Designing an antibody against a VOC domain-containing protein

A lysine stands on a helix of our target, with a glutamate to one side and leucines to the other, offering a binder both a charged tip and a long greasy stem. The target is a VOC domain-containing protein from the Terrabacteria group, and the binder is an antibody Fv. Every structure here is computed, and every verdict on binding comes from a prediction about the interface, with nothing measured.

Target: MENKFELAHLGINTPDPESALELAKLLSLVFNLNPRHGQKSEFAGEYFECMKSPFLGENGHIAMRTPDLDAAVEELRGKGFAFKMETAAYTEDGKLKNIYLDDEFGGFAIHIMRG

Starting antibody: VH: QVQLVQSGAEVKKPGSSVKVSCKASGGISIVDIIGWVRQAPGQGLEWVGSVLPTFDKANYARKFQGRVTITADKSSNIAYMELTSLRFEDTAVYYCARQELLVFDDDDSPRHFVLDVWGQGTTVTVSS VL: QSALTQPPSASGSPGQSVTISCTGTYNDAGRYSYVSWYQQHAGKVPKLMIFEDDKRPSGVPDRFSGSKSGNTASLTVSGLQAEDEADYYCSSTAGNGWGLVFGGGTKLTVL

Co-folded model of the target and the binder:
């Protein structure tokens, strides 16, 4: 069975925590989303992640979720894609939770996540 | 510290219009909403409408739709509420307030607005 | 959109506790909605006393407490004082847009 990928969220770079919060609240007001504080980001619902400081991707980042992240990583490596291993995040029990592709697409960094 | 100062009392005739101003001092965030709440004599509080000054876009209570226009001039930090075709029952104190959207740590909390800073109120009297 | 129902009046003697109810706190879709409470002395502007069901803004005494069980929010004023005599309004966020709903208000009399 092929690995299935779905769009999870759009990451938006902002210069500082105040700007991130303002943007997340604005998107939440316009689209009736629930704003949420995160450690590195402010969120507008599940679709928008507003980074508290600039991060990967000139235009921001795109998150793709997949049920079997380990299998998806292997599939993408088989297509010749590399990963930024320094961005790998793991659960407490050592499962890969999130990782960025080395390549950018249209100025966006791409990460894939379990889900 | 944000303060909201409203224009002075108005006495108007039935069928006319009134425009109340609300000036913010101490700065309003680009995402702060200015809400308008009225209170007729001896009655409770009633939401009239709100404006997002960033885009000068407003949301109105259904009861007032078609008679009220709420606007904001972000450059001057002034919001306005205009009520037309005035009736005797529009006699009330009209308040502006900063309407803040609260932000939570979890993703299951519903949207929650509060009115945390209030203007002093503007009495509008509609009489013949 | 859900209506918020409050008793029209409540009373207590100095030093007692009084609880004011606010029923109908779930929104149009039957989903949870946070309640805020406002105090208004005669001839004065309203003041936010409770938000997020049970949180107090800075400067509000801890004898004002909020709670919520099911579809009913409650404001409890303990250790009643003469200055607590005021109108009290509950409020919640409408199910869509930026709207607010207020209860009809409760006149609290300190006997």
């Amino acid at each position: 069975m092929e690995n299935k990928f779905e769009l999870a969220h759009l990451g938006i770079n902002t210069p500082d925590p105040e700007s991130a919060l303002e943007l997340a609240k604005l998107l939440s007001l316009v689209f009736n989303l629930n704003p949420r504080h995160g450690q590195k980001s402010e969120f507008a619902g599940e679709y928008f992640e507003c980074m508290k400081s600039p991060f990967l991707g000139e235009n921001g980042h795109i998150a793709m979720r997949t049920p079997d992240l380990d299998a998806a990583v292997e599939e993408l490596r088989g297509k010749g894609f590399a990963f930024k291993m320094e961005t790998a995040a793991y659960t407490e029990d050592g499962k890969l939770k999130n990782i960025y592709l080395d390549d950018e697409f249209g100025g966006f960094a791409i990460h894939i996540m379990r889900g | 510290q944000v303060q909201l100062v409203q224009s002075g009392a108005e006495v108007k005739k039935p069928g006319s219009s009134v425009k109340v101003s609300c000036k913010a001092s101490g700065g309003i965030s680009i995402v702060d909403i200015i809400g308008w709440v009225r209170q007729a004599p001896g009655q409770g509080l009633e939401w009239v409408g709100s404006v997002l000054p960033t885009f000068d876009k407003a949301n109105y209570a259904r009861k007032f739709q078609g008679r009220v226009t709420i606007t904001a001039d972000k450059s001057s930090n002034i919001a306005y509420m205009e009520l037309t075709s005035l009736r005797f029952e529009d006699t009330a104190v009209y308040y502006c307030a900063r309407q803040e959207l609260l932000v939570f740590d979890d993703d299951d909390s519903p949207r929650h607005f509060v009115l945390d800073v209030w203007g002093q109120g503007t009495t509008v009297t509609v009489s013949s | 959109q859900s209506a918020l129902t409050q008793p029209p009046s409540a009373s207590g003697s100095p030093g007692q506790s009084v609880t004011i109810s606010c029923t109908g706190t779930y929104n149009d879709a039957g989903r949870y909605s946070y309640v805020s409470w406002y105090q208004q002395h005669a001839g004065k502007v309203p003041k936010l006393m409770i938000f997020e069901d049970d949180k107090r803004p800075s400067g509000v005494p801890d004898r004002f407490s909020g709670s919520k069980s099911g579809n009913t929010a409650s404001l409890t004023v303990s250790g009643l004082q003469a200055e607590d005599e005021a109108d009290y309004y509950c409020s919640s966020t409408a199910g869509n847009g930026w709207g607010l709903v207020f209860g009809g208000g409760t006149k609290l009399t300190v006997l």

Numbering runs sequentially along each chain. Antibody residues carry VH or VL, and unprefixed residues belong to the target.

Our lysine is K25, which shares its helix with E22, L26 and L29. A loop from N32 to N34 leads into a strand bearing P35, R36 and H37. VH CDR-H1 and CDR-H2 face the helix, while the long CDR-H3 reaches across helix, loop and strand. We compare each mutant with the baseline, the best design so far.

Do VH S29G, F104W and D107G do anything to predicted binding? VH S29 in CDR-H1 grazes E22. In CDR-H3, VH F104 forms a backbone hydrogen bond with H37, and VH D107 rests against R36.

Yes, they weaken it greatly. The tryptophan keeps the backbone bond, but both glycines lose most or all of their contact, and VH S109 drops its hydrogen bond to N34. Added loop flexibility may contribute.

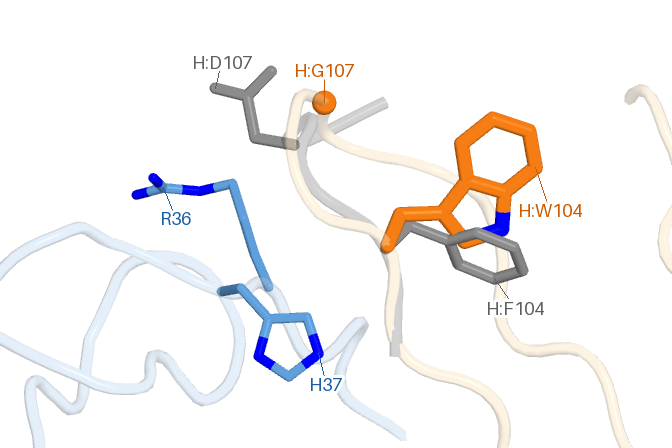
VH F104W and D107G near R36 and H37, with old side chains gray, new ones orange and target residues blue. Throughout, dashed lines are the polar contacts of just the one model drawn; some don't hold up in repeat predictions, and the text doesn't count them.

Do VH L52G, D107Q and S109D reduce predicted binding? VH L52 in CDR-H2 lies against L26 and L29, VH D107 meets R36, and the backbone of VH S109 bonds to N34.

Yes, they reduce it. The glutamine and aspartate preserve the old contacts, but glycine leaves the leucines, and VL W98 loses its hydrogen bond to the L29 backbone. Neighbors close in on L29, apparently without making up for the missing hydrophobic side chain.

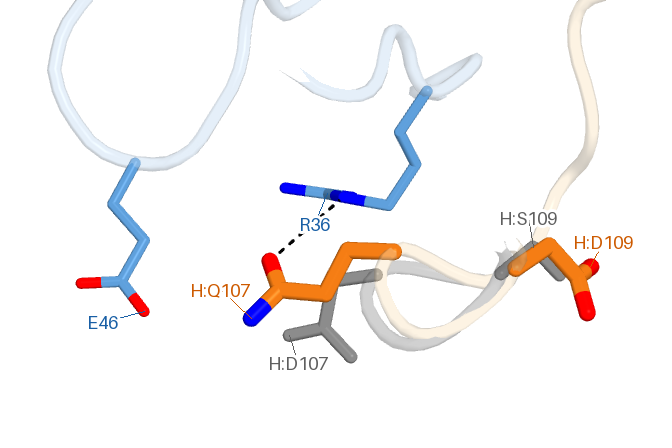
VH D107Q and S109D with R36 and E46.

Could you tell me whether VH F55W, F104Q and P110N are likely to hurt? VH F55 in CDR-H2 skims L26, VH F104 bonds to H37, and VH P110 brushes N34.

Yes, the model says they hurt badly. The tryptophan reaches V30 and the glutamine adds a backbone bond to P35, yet VH L101 loses its bond to K25 and VH D107 leaves R36. New contacts may count for little when existing ones are displaced.

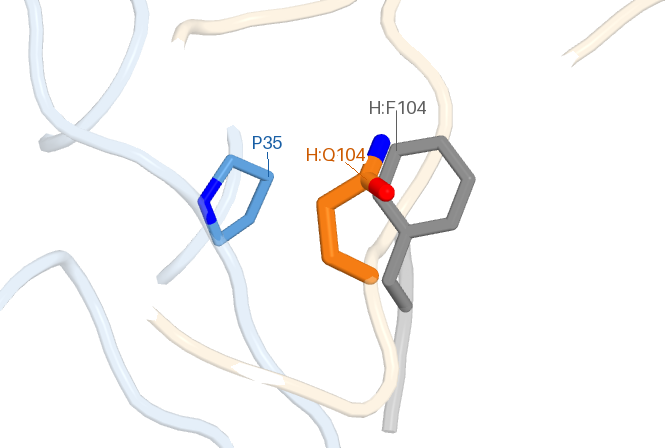
VH F104Q beside P35.

Do VH L101M, V103N and F104Y change binding at all? VH L101 bonds through its backbone to K25 and nestles against L29 and P35. VH V103 touches K25 and P35 through H37, and VH F104 bonds to H37.

Yes, predicted binding falls sharply. No reliable pose emerges, so we cannot read new contacts. Plausibly, the stretch bridging helix and strand tolerates neither a reshaped leucine nor a polar replacement for valine, though the mutations are not separated.

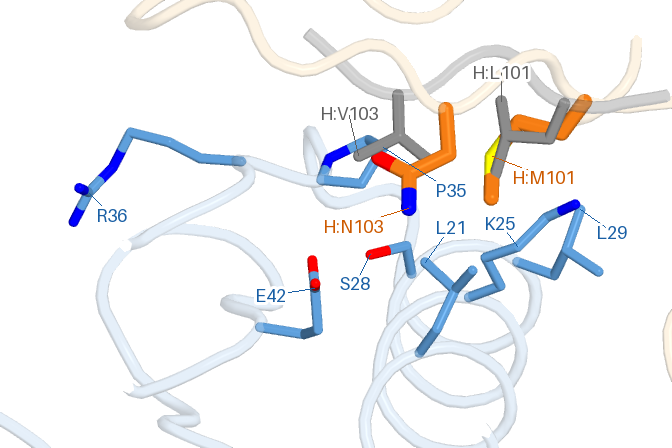
VH L101M and V103N among L21, K25, S28, L29, P35, R36 and E42.

Do VH F55Y, L101P and D105E reduce binding? VH F55 lightly meets L26, VH L101 sits among K25, L29 and P35, and VH D105 skirts R36 and H37.

Yes, the predicted loss is large, and the model cannot place the antibody confidently. Proline constrains the backbone and lacks leucine's reach, making it a reasonable suspect.

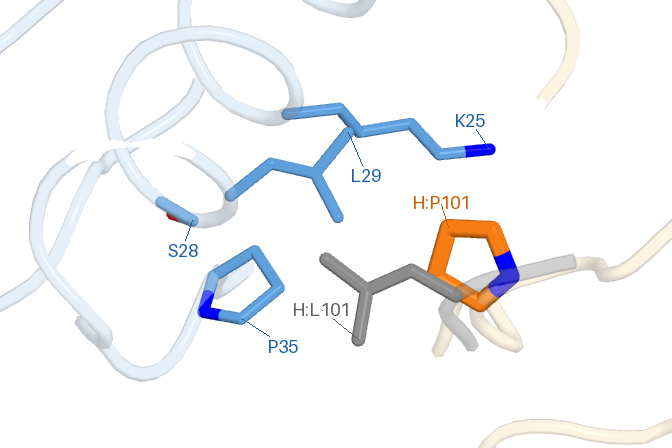
VH L101P laid onto the baseline pose, with K25, S28, L29 and P35.

Would you expect VH L101E, VH P110H and VL G97S to hurt the interaction? VH L101 contacts K25, L29 and P35, while VH P110 and VL G97, in CDR-L3, only graze N34 and N32 respectively.

Yes, they are predicted to hurt severely, leaving the pose uncertain. Glutamate might seem a natural partner for K25, but it would also put a charge against nonpolar L29 and P35.

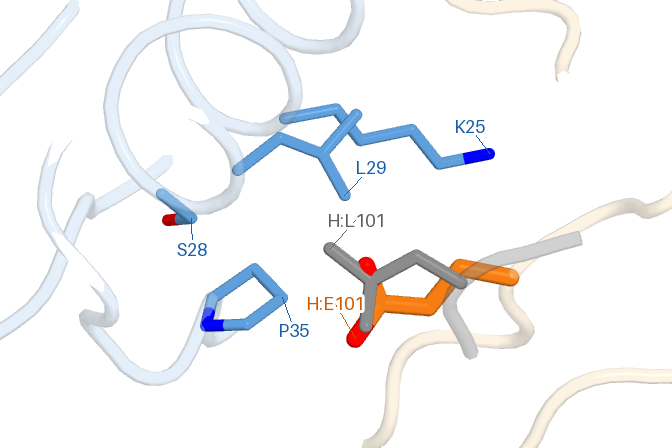
VH L101E with K25, S28, L29 and P35.

Do VH V31M, L101N and R111S have any effect? VH V31 in CDR-H1 presses on E22, K25 and L26. VH L101 spans helix and strand, and VH R111 lies along N32, L33 and N34.

Yes, they weaken predicted binding greatly, again without a trustworthy pose. Asparagine is close to leucine in size but polar, and serine is far shorter than arginine, so several surfaces may lose their cover at once.

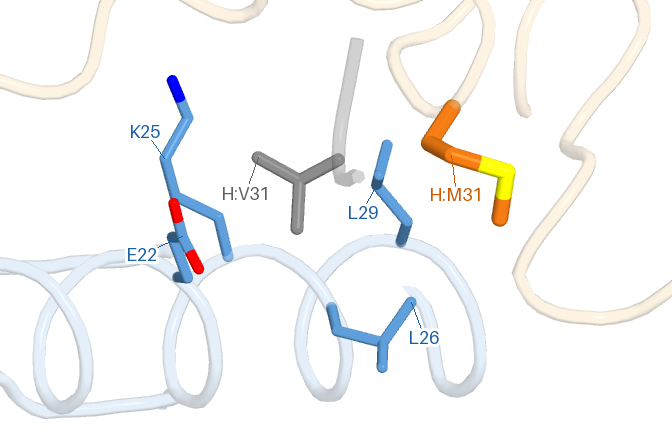
VH V31M laid onto the baseline pose, with E22, K25, L26 and L29.

Do VH T54I, F55W and S109G reduce binding? In CDR-H2, VH T54 has no lasting contact and VH F55 skims L26. VH S109 bonds to N34.

Yes, by a wide margin in the prediction. Isoleucine reaches L26, glycine keeps the N34 bond, and VH D32 gains a salt bridge with K25. However, VH I30 leaves E22 and VH L101 loses its K25 bond. That bond also vanished in the earlier VH F55W mutant, suggesting that the larger ring shifts the fit.

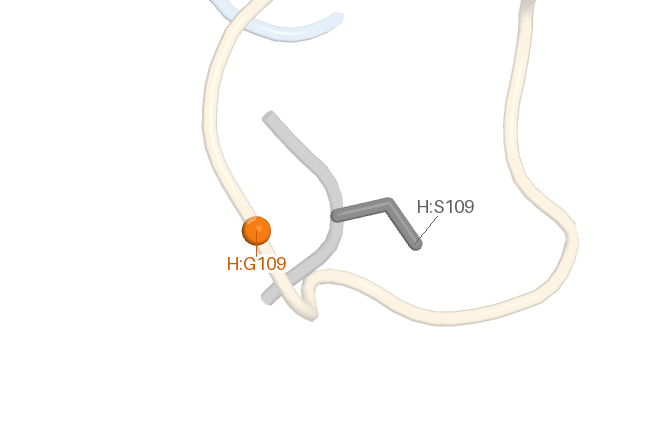
VH S109G, with no target residue close enough to draw.

Can you say whether VH S29R, L102M and D106Q are likely to hurt? The original residues only brush E22, P35 and R36, respectively.

No, the predicted interaction stays about the same. The methionine and glutamine remain peripheral. Arginine brings a like charge near K25, perhaps offset as VH I30 gains L26 and VH F104 bonds to P35. We keep the starting baseline.

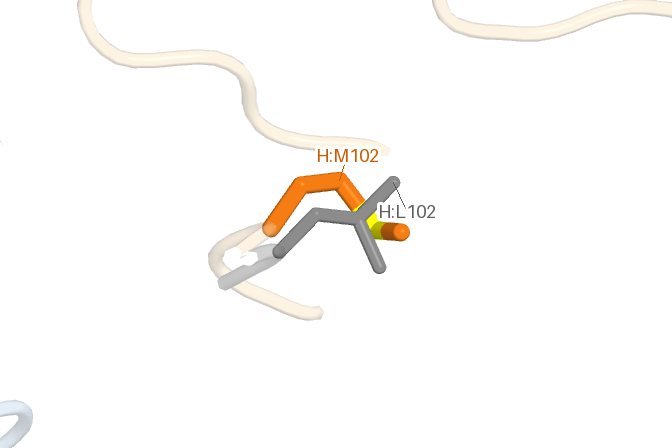
VH L102M, with no target residue near enough to show.

Do VH F104P, P110V and R111Q do anything to binding? VH F104 has its backbone bond to H37, VH P110 grazes N34, and VH R111 covers N32 through N34.

Not really, the prediction is neutral and the baseline stands. Proline makes no lasting contact, while glutamine hydrogen bonds to the backbone of S28 and L33 and, through its own backbone, to N34. Gains may balance losses, and evidently neither the aromatic ring nor the positive charge is indispensable.

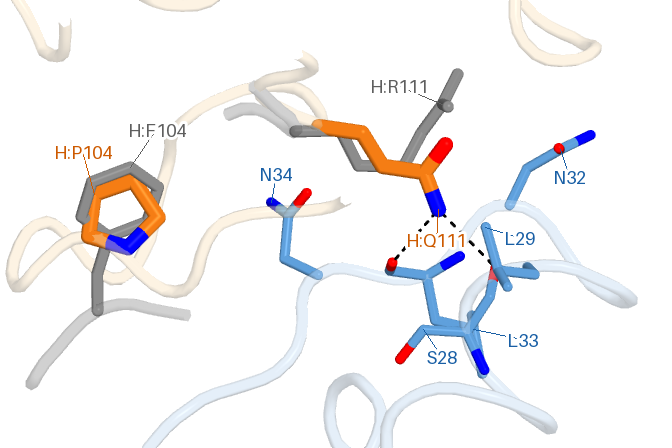
VH R111Q and F104P with S28, L29, N32, L33 and N34.

Do VH V31S, L101I and R111Q reduce binding? VH V31 touches E22, K25 and L26, VH L101 touches K25, L29 and P35, and VH R111 follows the target's loop.

Yes, predicted binding drops steeply and no dependable pose remains. We have just seen VH R111Q tolerated, albeit in other company, so suspicion shifts to its partners. Isoleucine branches closer to the backbone than leucine and may fit poorly despite being equally greasy.

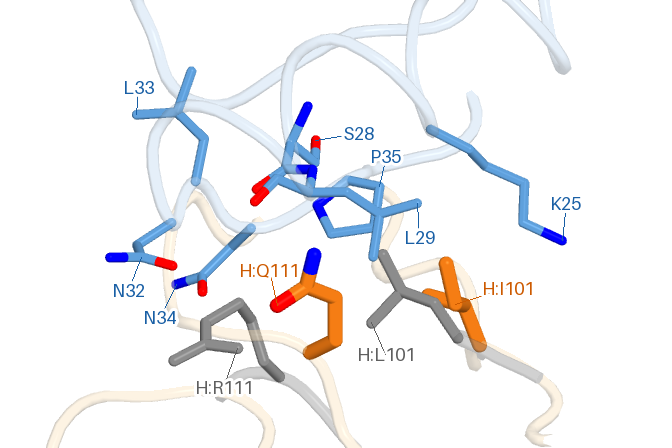
VH R111Q and L101I laid onto the baseline pose, with K25, S28, L29 and N32 through P35.

Would VH L52W, E100D and F104Y be likely to hurt? VH L52 covers L26 and L29, VH E100 forms a salt bridge with K25, and VH F104 bonds to H37.

Yes, the predicted harm is large, with no convincing placement. Tryptophan could crowd the helix, and the shorter aspartate could fall short of K25, but we cannot apportion the blame.

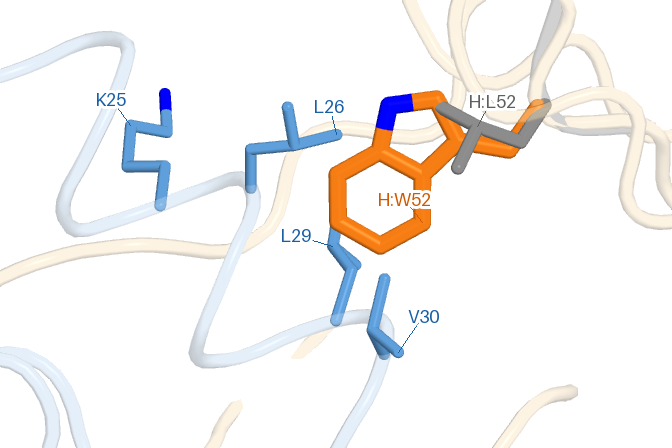
VH L52W laid onto the baseline pose, with K25, L26, L29 and V30.

Do VH V31G, VH L101V and VL G97I alter binding? VH V31 lies against E22, K25 and L26, VH L101 bonds to K25 beside L29 and P35, and VL G97 just reaches N32.

Yes, they weaken it greatly in the model. Glycine bonds to E22 but gives up the helix packing, and the isoleucine finds no partner. Valine touches K25, L29 and P35 without the backbone bond, while VH D32 moves near the like-charged E22. Hydrophobic contact alone seems insufficient at VH 101.

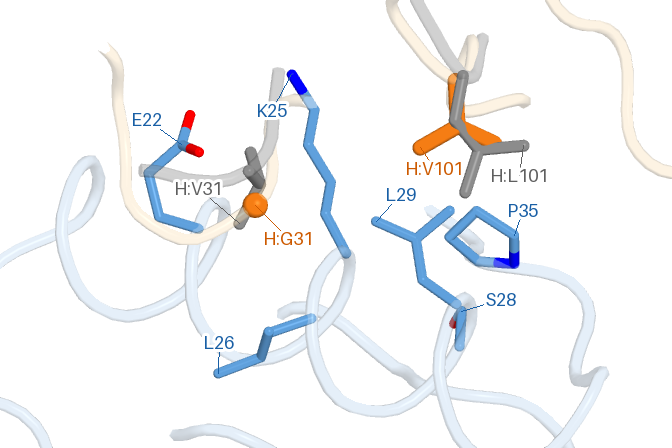
VH L101V and V31G with E22, K25, L26, S28, L29 and P35.

Do VH V31S, I33L and F104P reduce binding? In CDR-H1, VH V31 meets E22, K25 and L26, and VH I33 meets L29. VH F104 bonds to H37.

No, they increase predicted binding, and this mutant becomes the baseline. Serine hydrogen bonds to E22 through both side chain and backbone, and VH S29 joins in. The leucine stays on L29, and although proline scarcely touches H37, VH V103 now bonds to it. Hydroxyls plausibly suit E22 better than valine does. This also points to VH L101I in the earlier VH V31S mutant, though no mutation is tested alone.

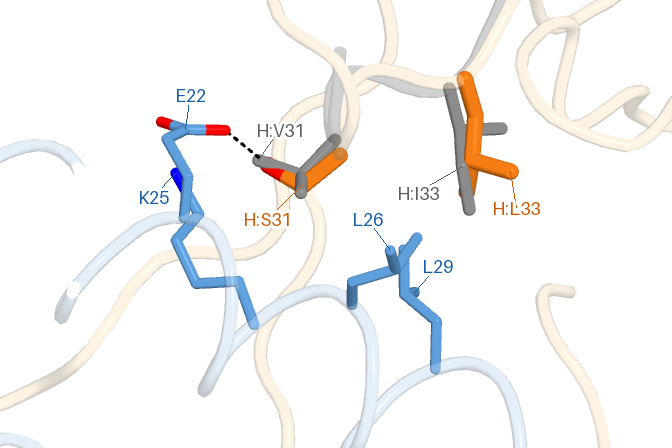
VH V31S and I33L with E22, K25, L26 and L29.

Could you tell me whether VH S29I, L102R and S109T are likely to hurt? In our new baseline, VH S29 hydrogen bonds to E22, while VH L102 and S109 merely brush P35 and N34.

Yes, they are predicted to hurt. The arginine and threonine stay peripheral. Isoleucine touches E22 but cannot offer a hydroxyl, and VH S31 loses its bonds there too. Disrupting that polar network is the likeliest cost.

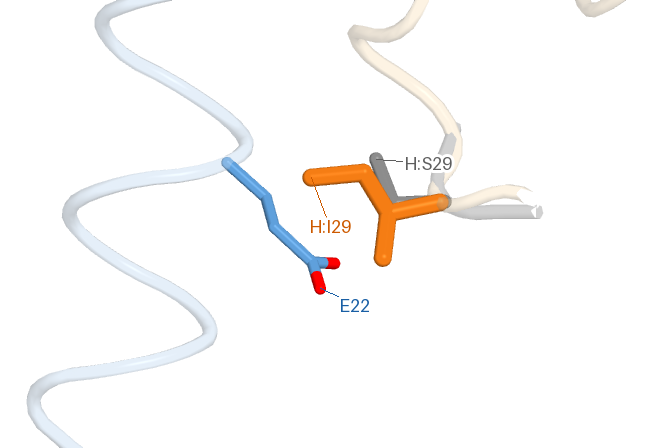
VH S29I beside E22.

Do VH D105Y, VH D108G and VL N96E do anything to binding? VH D105 grazes H37, while VH D108 and VL N96 make no lasting contact.

Yes, they strengthen predicted binding, and we carry them forward. Tyrosine settles against H37, glycine brushes N34, and the glutamate stays clear of the target. VH P104 gains a backbone bond to H37, and VH I30 and S31 reach L26 as VH F55 leaves it. An aromatic ring against histidine is an attractive explanation, though a more flexible loop may also help.

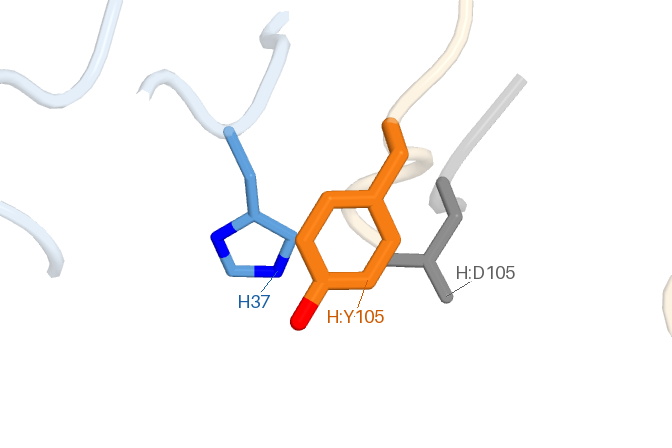
VH D105Y beside H37.

The best design combines VH V31S, I33L, F104P, D105Y and D108G with VL N96E. It is predicted to bind far better than the start, with a confidently modelled interface.

Final antibody: VH: QVQLVQSGAEVKKPGSSVKVSCKASGGISISDLIGWVRQAPGQGLEWVGSVLPTFDKANYARKFQGRVTITADKSSNIAYMELTSLRFEDTAVYYCARQELLVPYDDGSPRHFVLDVWGQGTTVTVSS VL: QSALTQPPSASGSPGQSVTISCTGTYNDAGRYSYVSWYQQHAGKVPKLMIFEDDKRPSGVPDRFSGSKSGNTASLTVSGLQAEDEADYYCSSTAGEGWGLVFGGGTKLTVL

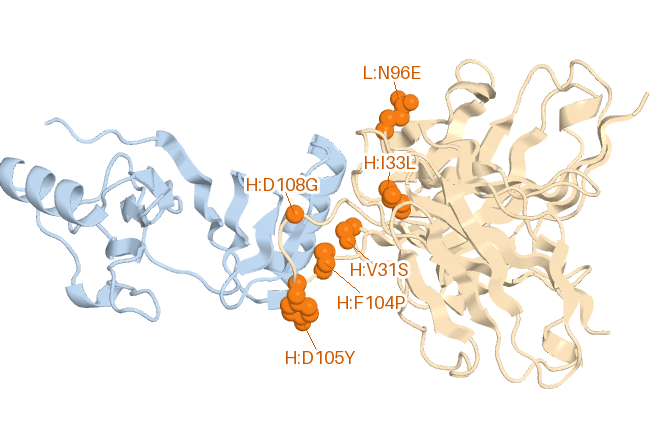
The final complex, with the target pale blue, the antibody pale orange and the changed side chains as orange spheres.

What, then, does this target want? On the helix, the predictions favor a small hydrogen-bonding residue at VH 31 for E22 and glutamate at VH 100 for K25. Around L26 and L29 they favor hydrophobic cover from VH I30, L33, L52 and F113, with VL W98 bonding to the L29 backbone. Leucine at VH 101 has the strongest support, since every mutant replacing it fares far worse, although each carries other mutations.

Along the strand, they favor VH V103 for packing, VH P104 and Y105 at H37, and VH D107 for a salt bridge with R36. The target's loop suits a long polar side chain at VH 111, arginine or perhaps glutamine. They argue against stripping or enlarging VH L52, putting tryptophan at VH 55, and trading away the hydrogen bonds to E22 or K25 for extra contact elsewhere.